Biochemist: The target is an MBL fold metallo-hydrolase from Pseudomonas, possibly just one domain of it.

Its sequence is: AIETVTGSCHQLCMDAVNNLLIDCGSVQAAENSDVTGFGFPPASIRALLLTHVHNDHVGRIPELLASGYKGPIICSEPSAHLLPLVMEDILGIHFGRDSAQVNRHLDAIDKRTIALPFDSWFELIATESLHCRVRLQRAGHILGSACIECDLT

The starting minibinder, 77 residues long, is: MVIIPPSKDGVKVEASPPPPGSGQRTHIRIVRDENGNATIRIFIEDIPVDPSQPDRVTITMKREGNVEEITVLQIRN

Predicted structure:
Amino acid sequence: AIETVTGSCHQLCMDAVNNLLIDCGSVQAAENSDVTGFGFPPASIRALLLTHVHNDHVGRIPELLASGYKGPIICSEPSAHLLPLVMEDILGIHFGRDSAQVNRHLDAIDKRTIALPFDSWFELIATESLHCRVRLQRAGHILGSACIECDLT
Amino acid sequence: MVIIPPSKDGVKVEASPPPPGSGQRTHIRIVRDENGNATIRIFIEDIPVDPSQPDRVTITMKREGNVEEITVLQIRN
């Protein structure tokens, strides 16, 4: 049987062109028999925020990148350390022995990764119509896991 | 996909169902000031499921002053 890489994928919708993706691990809706894509345009996603780095929460990042997502991947400092290790395993399943493909994707993830200290505000969006800053708070027992706080003005 | 009802200002959170055999609780806390600015806190919790549980989606909303709290529980067996 195929092991499904599933789990959390939430979208915080601030307006039609300003959305945040919180985790990227869900397989969209066997329940709906829907298209296997993400169900949103990648250009509307201003940032991917990771609560922690388990397959259930990061497993579809390769699909997000393949969809043309060019934005940042934001997570805690411990999660940023773990992310390439977890993603190497996931990409290995996707690309098998093609280590050049695996390495290209790891480089793309690393290039987009922004590691934040806990409890510090980060200015994410500053346009005429929307100001958004985010802060990661410690969320529990798992190393690097974060609760996400967004200020919208 | 479970769509969490939008706030008055059009901000909404959309949540995907959890994988089969799992549960997920999404906690959202929204604090608004008098100028319409919002602070939104999102915490996502994986919930172990009892194999005998039916599939379920429960949305609880609670407002107290300028604070709104939303909990979405999703059980998928």

Where does it sit?

Structural biologist: Along the target's strands and nearby loops. The binder's second strand pairs with target Cys9, Gln11 and Cys13, and its fourth with target Ile148, Cys150 and Leu152. All structures and binding changes here are computed predictions, not laboratory measurements.

Biochemist: Each trial alters the working design, the best binder so far. What about I44Q, at an isoleucine resting against target His10?

Structural biologist: It is predicted to weaken binding. The variant has no reliable placement, so I can only infer that a polar amide replaces that packing poorly.

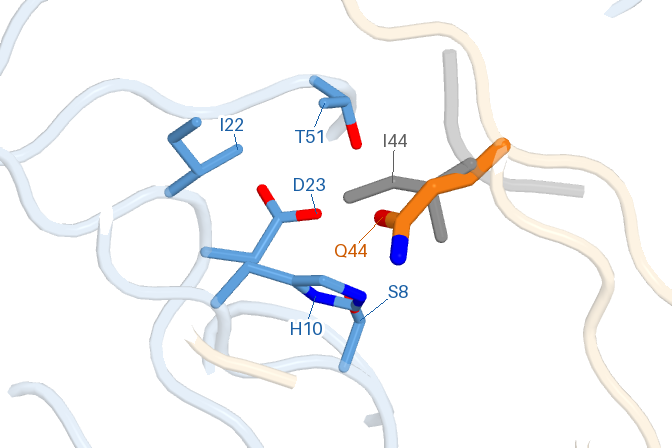
I44Q overlaid on the earlier pose, with the old side chain gray, the new one orange, and target residues including His10 and Ile22 blue. In every panel, a dashed line is a polar contact in that particular model; a bond that most other predictions lack is treated as absent in the text.

Biochemist: And I44M, at the same contact with target His10?

Structural biologist: The calculation disfavors it too, and leaves the pose uncertain. Methionine is nonpolar, so isoleucine's branched shape may matter. Ile44 stays.

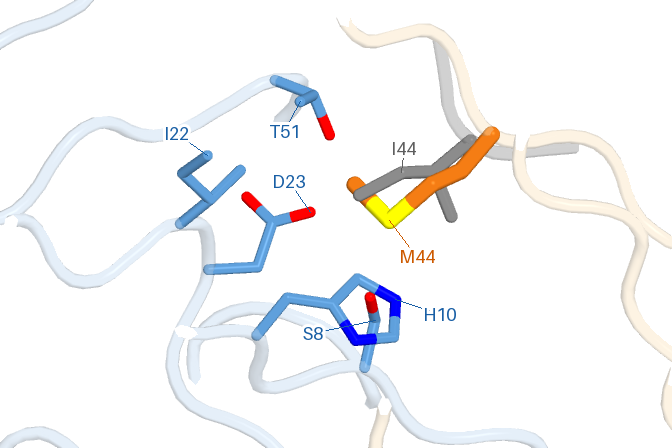
I44M near target His10, Ile22 and Thr51.

Biochemist: Binder Arg41 hydrogen-bonds to target Gln137 and lies against Cys147. What does R41Y do?

Structural biologist: Weaker binding is predicted. Without a trustworthy pose, the contacts cannot say why.

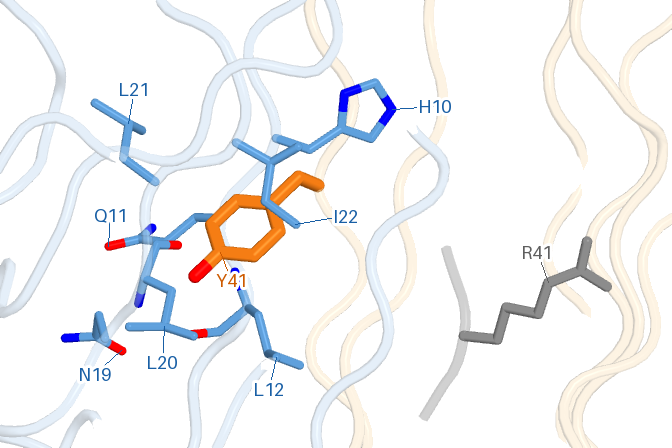
R41Y overlaid on the earlier pose, with target His10, Leu12 and Ile22.

Biochemist: T39K replaces a threonine that touches target Glu149 and hydrogen-bonds to target Asp151. How does it fare?

Structural biologist: It is predicted to strengthen binding and joins the working design. Lys39 forms a salt bridge with target Asp151, which probably outweighs the nearby positive charge of target Arg133. Binder Pro19 also gains contact with target Val27, and binder Arg41 with target Glu149.

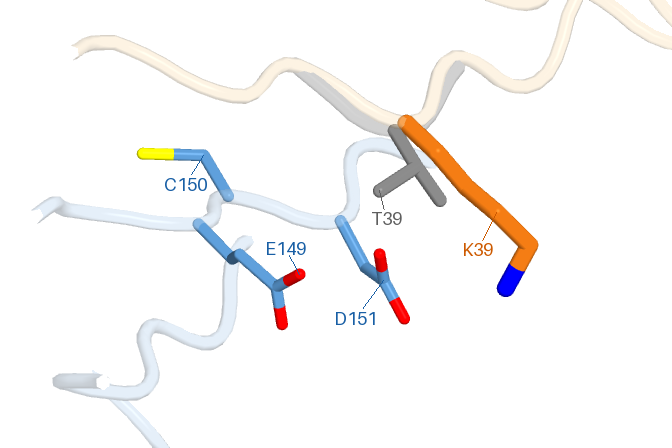
T39K beside target Glu149 and Asp151.

Biochemist: What about P18D with N37K? Binder Pro18 has no steady partner, while Asn37 leans on target Thr153.

Structural biologist: The pair is strongly disfavored by the calculation. No dependable complex emerges, and neither substitution can be singled out.

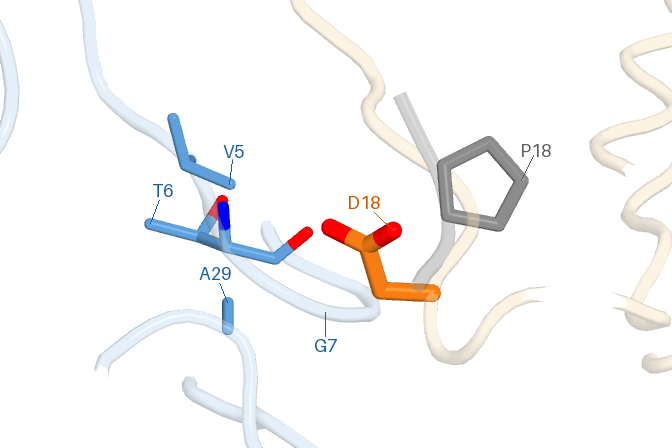
P18D overlaid on the earlier pose, near target Thr6 and Gly7.

Biochemist: And R41I, where the arginine now lies against target Cys147 and Glu149?

Structural biologist: Predicted binding is about unchanged, so Arg41 stays. Ile41 keeps the Glu149 contact, and binder Lys39 gains a salt bridge to that glutamate, while binder Pro19 loses target Val27. These shifts may cancel, and a positive charge at position 41 seems dispensable.

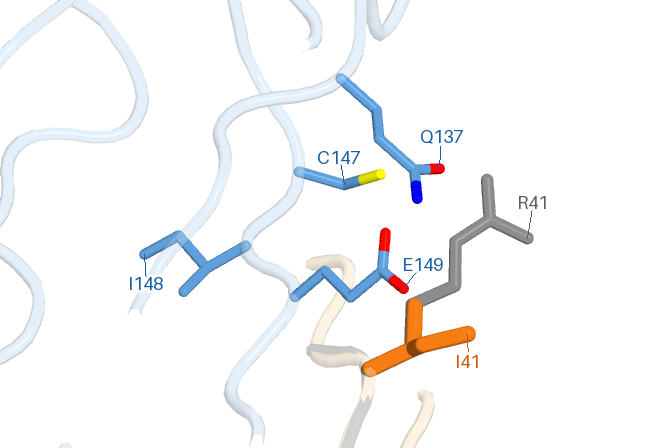
R41I with target Gln137, Cys147 and Glu149.

Biochemist: Next come K12I and I40F. Binder Lys12 pairs with the backbone of target Cys13. Binder Ile40 pairs with target Cys150 and nestles against target Leu12 and Leu152.

Structural biologist: Together they are predicted to weaken binding greatly, with no convincing placement. The ring might crowd those leucines, but K12I could also contribute.

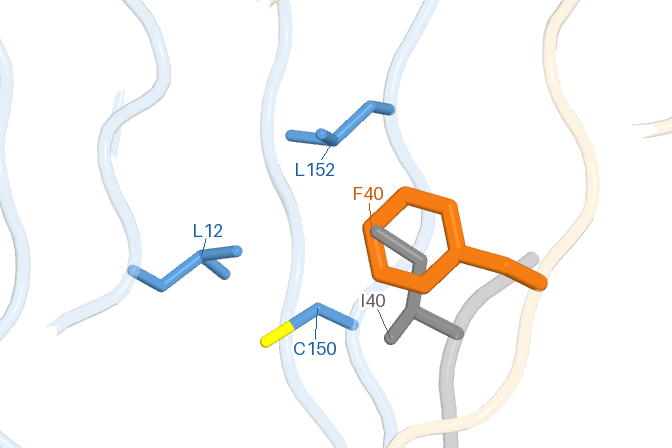
I40F with target Leu12, Cys150 and Leu152.

Biochemist: What of N37Y with I40Y, changing the contacts with target Thr153 and the same leucines?

Structural biologist: The calculation disfavors them heavily and cannot settle on a pose. Tyrosine may be too bulky at position 40, though this trial does not isolate it.

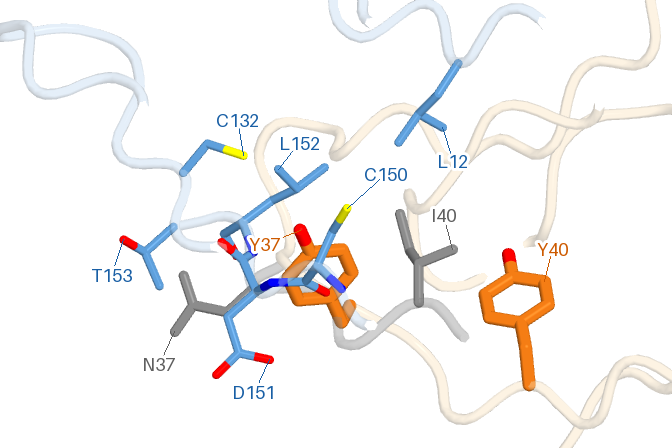
I40Y and N37Y overlaid on the earlier pose, near target Leu12, Leu152 and Thr153.

Biochemist: And I40K with R76N? Binder Ile40 meets those leucines, while Arg76 has no lasting target contact.

Structural biologist: Much weaker binding is predicted, and the arrangement is uncertain. Burying a charge among leucines is a plausible cost, although R76N is not ruled out.

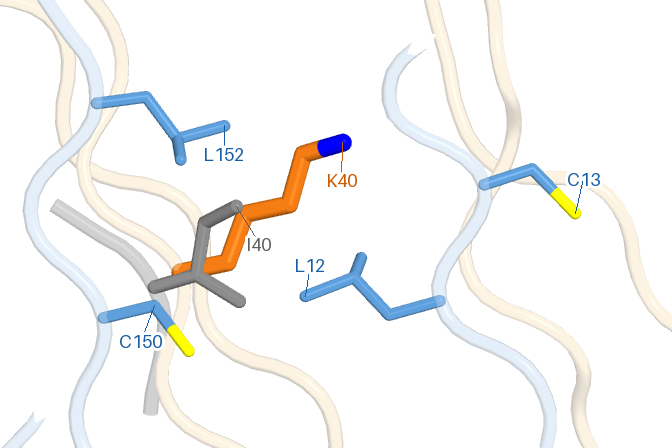
I40K overlaid on the earlier pose, near target Leu12 and Leu152.

Biochemist: Binder Asp46 hydrogen-bonds to target His57, close to the like charge of target Asp56. What happens with D46E?

Structural biologist: It is disfavored by the calculation. Glu46 only grazes target His54 and His57, suggesting that the longer side chain misplaces the carboxylate. Binder Ser16 gains a hydrogen bond to target Gly7, but packing against target Val27 and Ser8 is lost.

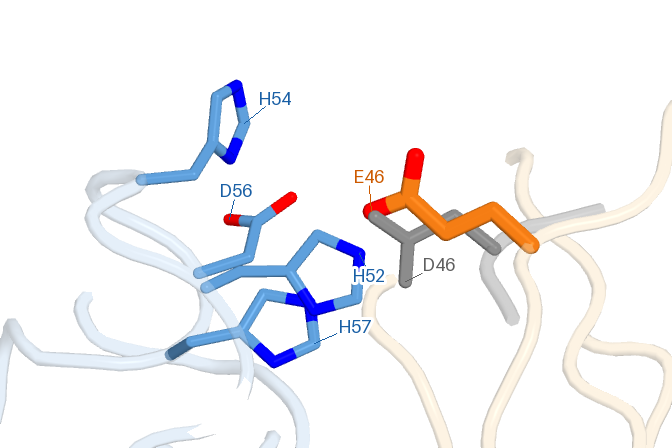
D46E near target His54, Asp56 and His57.

Biochemist: How about S16P with I42K? Binder Ser16 pairs with the backbone of target Cys9, while binder Ile42 pairs with target Ile148 and touches target Ile22.

Structural biologist: They are predicted to weaken binding. The binder sits differently, and neither new residue holds a steady contact. Proline lacks the amide hydrogen used in strand pairing, and lysine brings charge to a nonpolar spot, so either could be responsible.

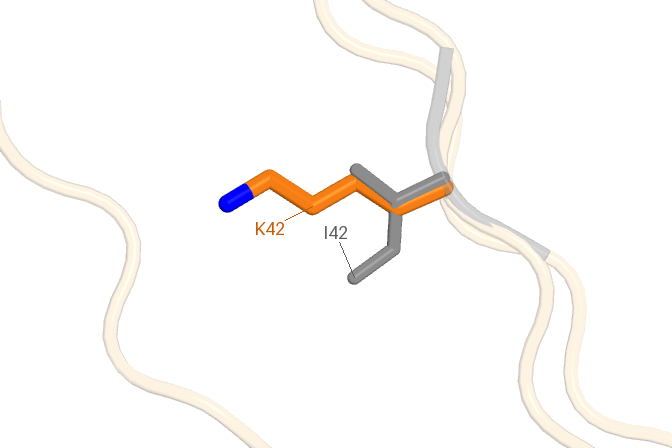
I42K with the old binder overlaid on the new pose, and no target residue near enough to draw.

Biochemist: P19K changes a loop proline that touches target Gly7 and Val27. What follows?

Structural biologist: Predicted binding hardly moves, and Pro19 stays. Lys19 touches target Thr6 and forms a salt bridge with target Asp56, while binder Gln24 loses its packing on target Ser8. The bridge may merely repay the lost packing and loop rigidity.

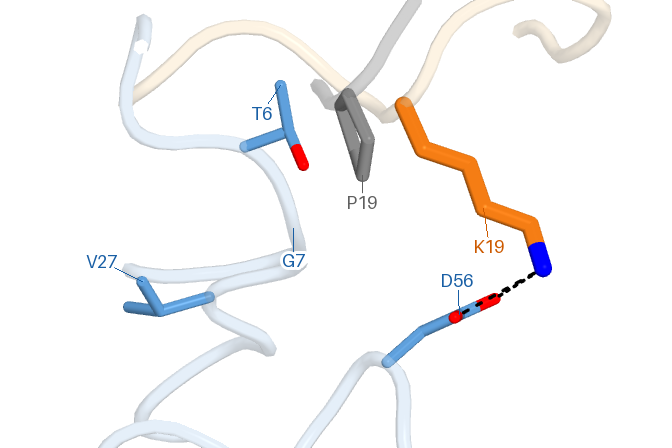
P19K with target Thr6, Gly7, Val27 and Asp56.

Biochemist: What about I40T alone, at the contact with target Leu12 and Leu152?

Structural biologist: It is predicted to weaken binding sharply, leaving no credible pose. Here position 40 is isolated. Threonine is branched like isoleucine but smaller and polar, so this patch probably needs a nonpolar partner.

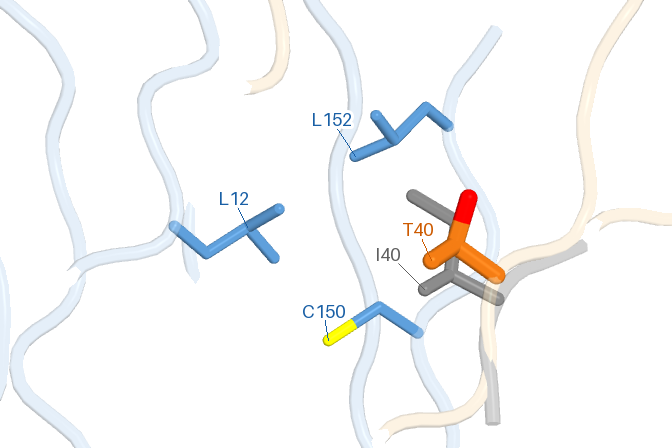
I40T overlaid on the earlier pose, with target Leu12, Cys150 and Leu152.

Biochemist: And K39I with I42L? Binder Lys39 bridges to target Asp151, and binder Ile42 meets target Ile22 and Ile148.

Structural biologist: The calculation strongly disfavors the combination and places it unreliably. Losing the salt bridge could matter, as could losing the beta-branching that suits a strand.

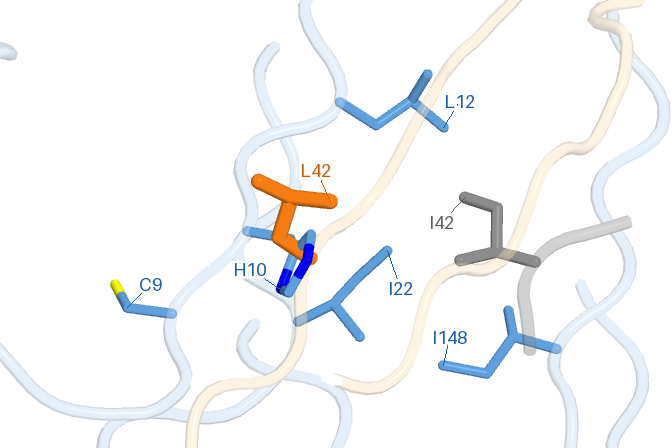
I42L overlaid on the earlier pose, near target Ile22 and Ile148.

Biochemist: What of P5Q with A38P? Binder Pro5 has no steady contact, and Ala38 shares a backbone hydrogen bond with target Leu152.

Structural biologist: They are predicted to strengthen binding greatly, and both enter the working design. Pro38 keeps that bond, which its carbonyl can still accept, and adds packing against Leu152. Gln5 touches target Cys13, while binder Met1 and Val2 engage target Cys9 through Gln11. Binder Gln24 and Thr26 lose contacts with target Ser8 and His10, respectively. The added packing and the engaged N-terminus may both help, but the credit cannot be divided.

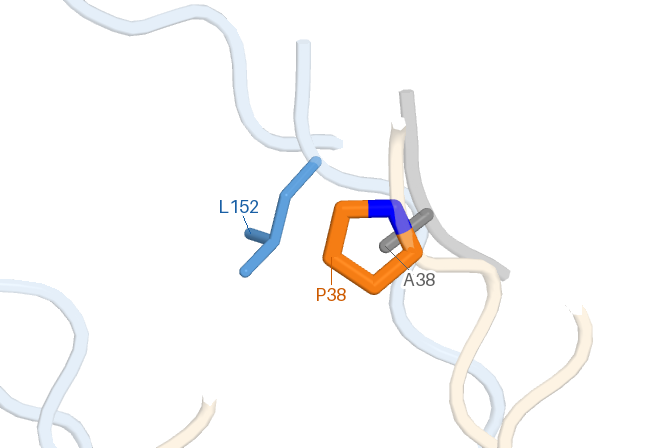
A38P beside target Leu152.

Biochemist: And P6I with T26L? Binder Pro6 now rests on target Leu12, and Thr26 just brushes target His10.

Structural biologist: This pair is favored by the calculation and carried forward. Ile6 contacts target Leu12 and Leu152 and makes a backbone hydrogen bond with target Cys13, while Leu26 settles against target His10. Binder Gln24 regains target Ser8, though binder Gln5 and Ile44 lose their packing. Better strand pairing and nonpolar coverage probably help, with neither substitution tested alone.

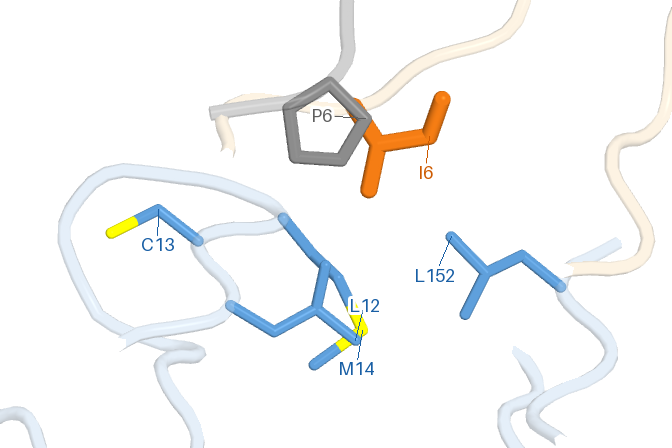
P6I with target Leu12, Cys13, Met14 and Leu152.

Biochemist: How about I40V with F43L? Binder Ile40 still meets target Leu12 and Leu152, and Phe43 covers target Ala139 and Cys147.

Structural biologist: Predicted binding is much the same, so neither is kept. Val40 retains the backbone bond to target Cys150 but loses the leucines, and Leu43 keeps only Cys147. Binder Lys39 newly touches target Trp121 and approaches target Arg135. Perhaps a smaller nonpolar residue suffices now that binder Ile6 also covers those leucines.

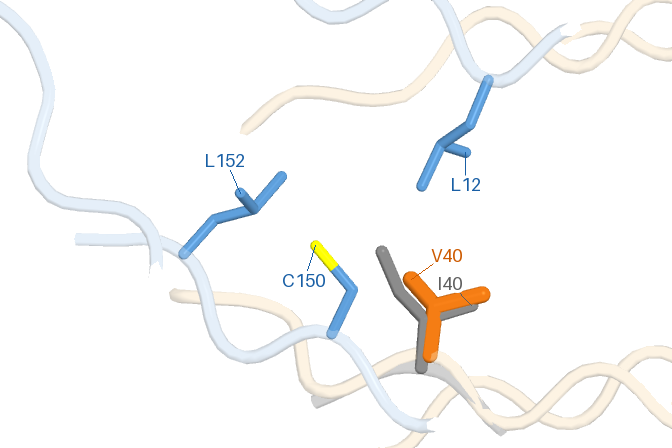
I40V with target Leu12, Cys150 and Leu152.

Biochemist: Which design comes out best overall?

Structural biologist: The one carrying P5Q, P6I, T26L, A38P and T39K, with a confidently modelled interface and far stronger predicted binding than the start.

Its sequence is: MVIIQISKDGVKVEASPPPPGSGQRLHIRIVRDENGNPKIRIFIEDIPVDPSQPDRVTITMKREGNVEEITVLQIRN

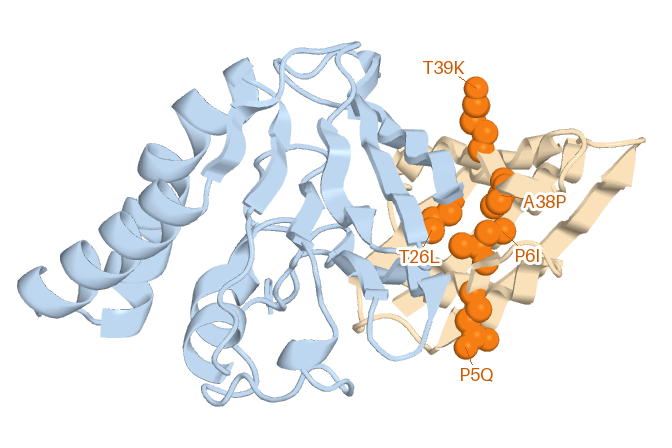
The final complex, with the target pale blue, the binder pale orange and the side chains that differ from the start as orange spheres.

Biochemist: So what does this target want from a binder?

Structural biologist: The predictions favor backbone pairing along two target segments. Binder positions 38, 40 and 42 pair with target Leu152, Cys150 and Ile148. Binder positions 2, 4 and 6 pair with target Gln11 and Cys13, a role the second strand holds at the start.

For side chains, they favor aliphatic residues at 6 and 40 over target Leu12 and Leu152, lysine at 39 beside target Asp151, and the short aspartate at 46 for target His57. Proline at 38 and leucine at 26 add packing, though their support, like that for Ile6, comes from paired substitutions. Position 41 accepts arginine or isoleucine, and isoleucine remains the safest choice at 42 and 44.

They argue against threonine at 40 and, less directly, a charge or aromatic ring there. They also disfavor tyrosine at 41, glutamine or methionine at 44, and glutamate at 46.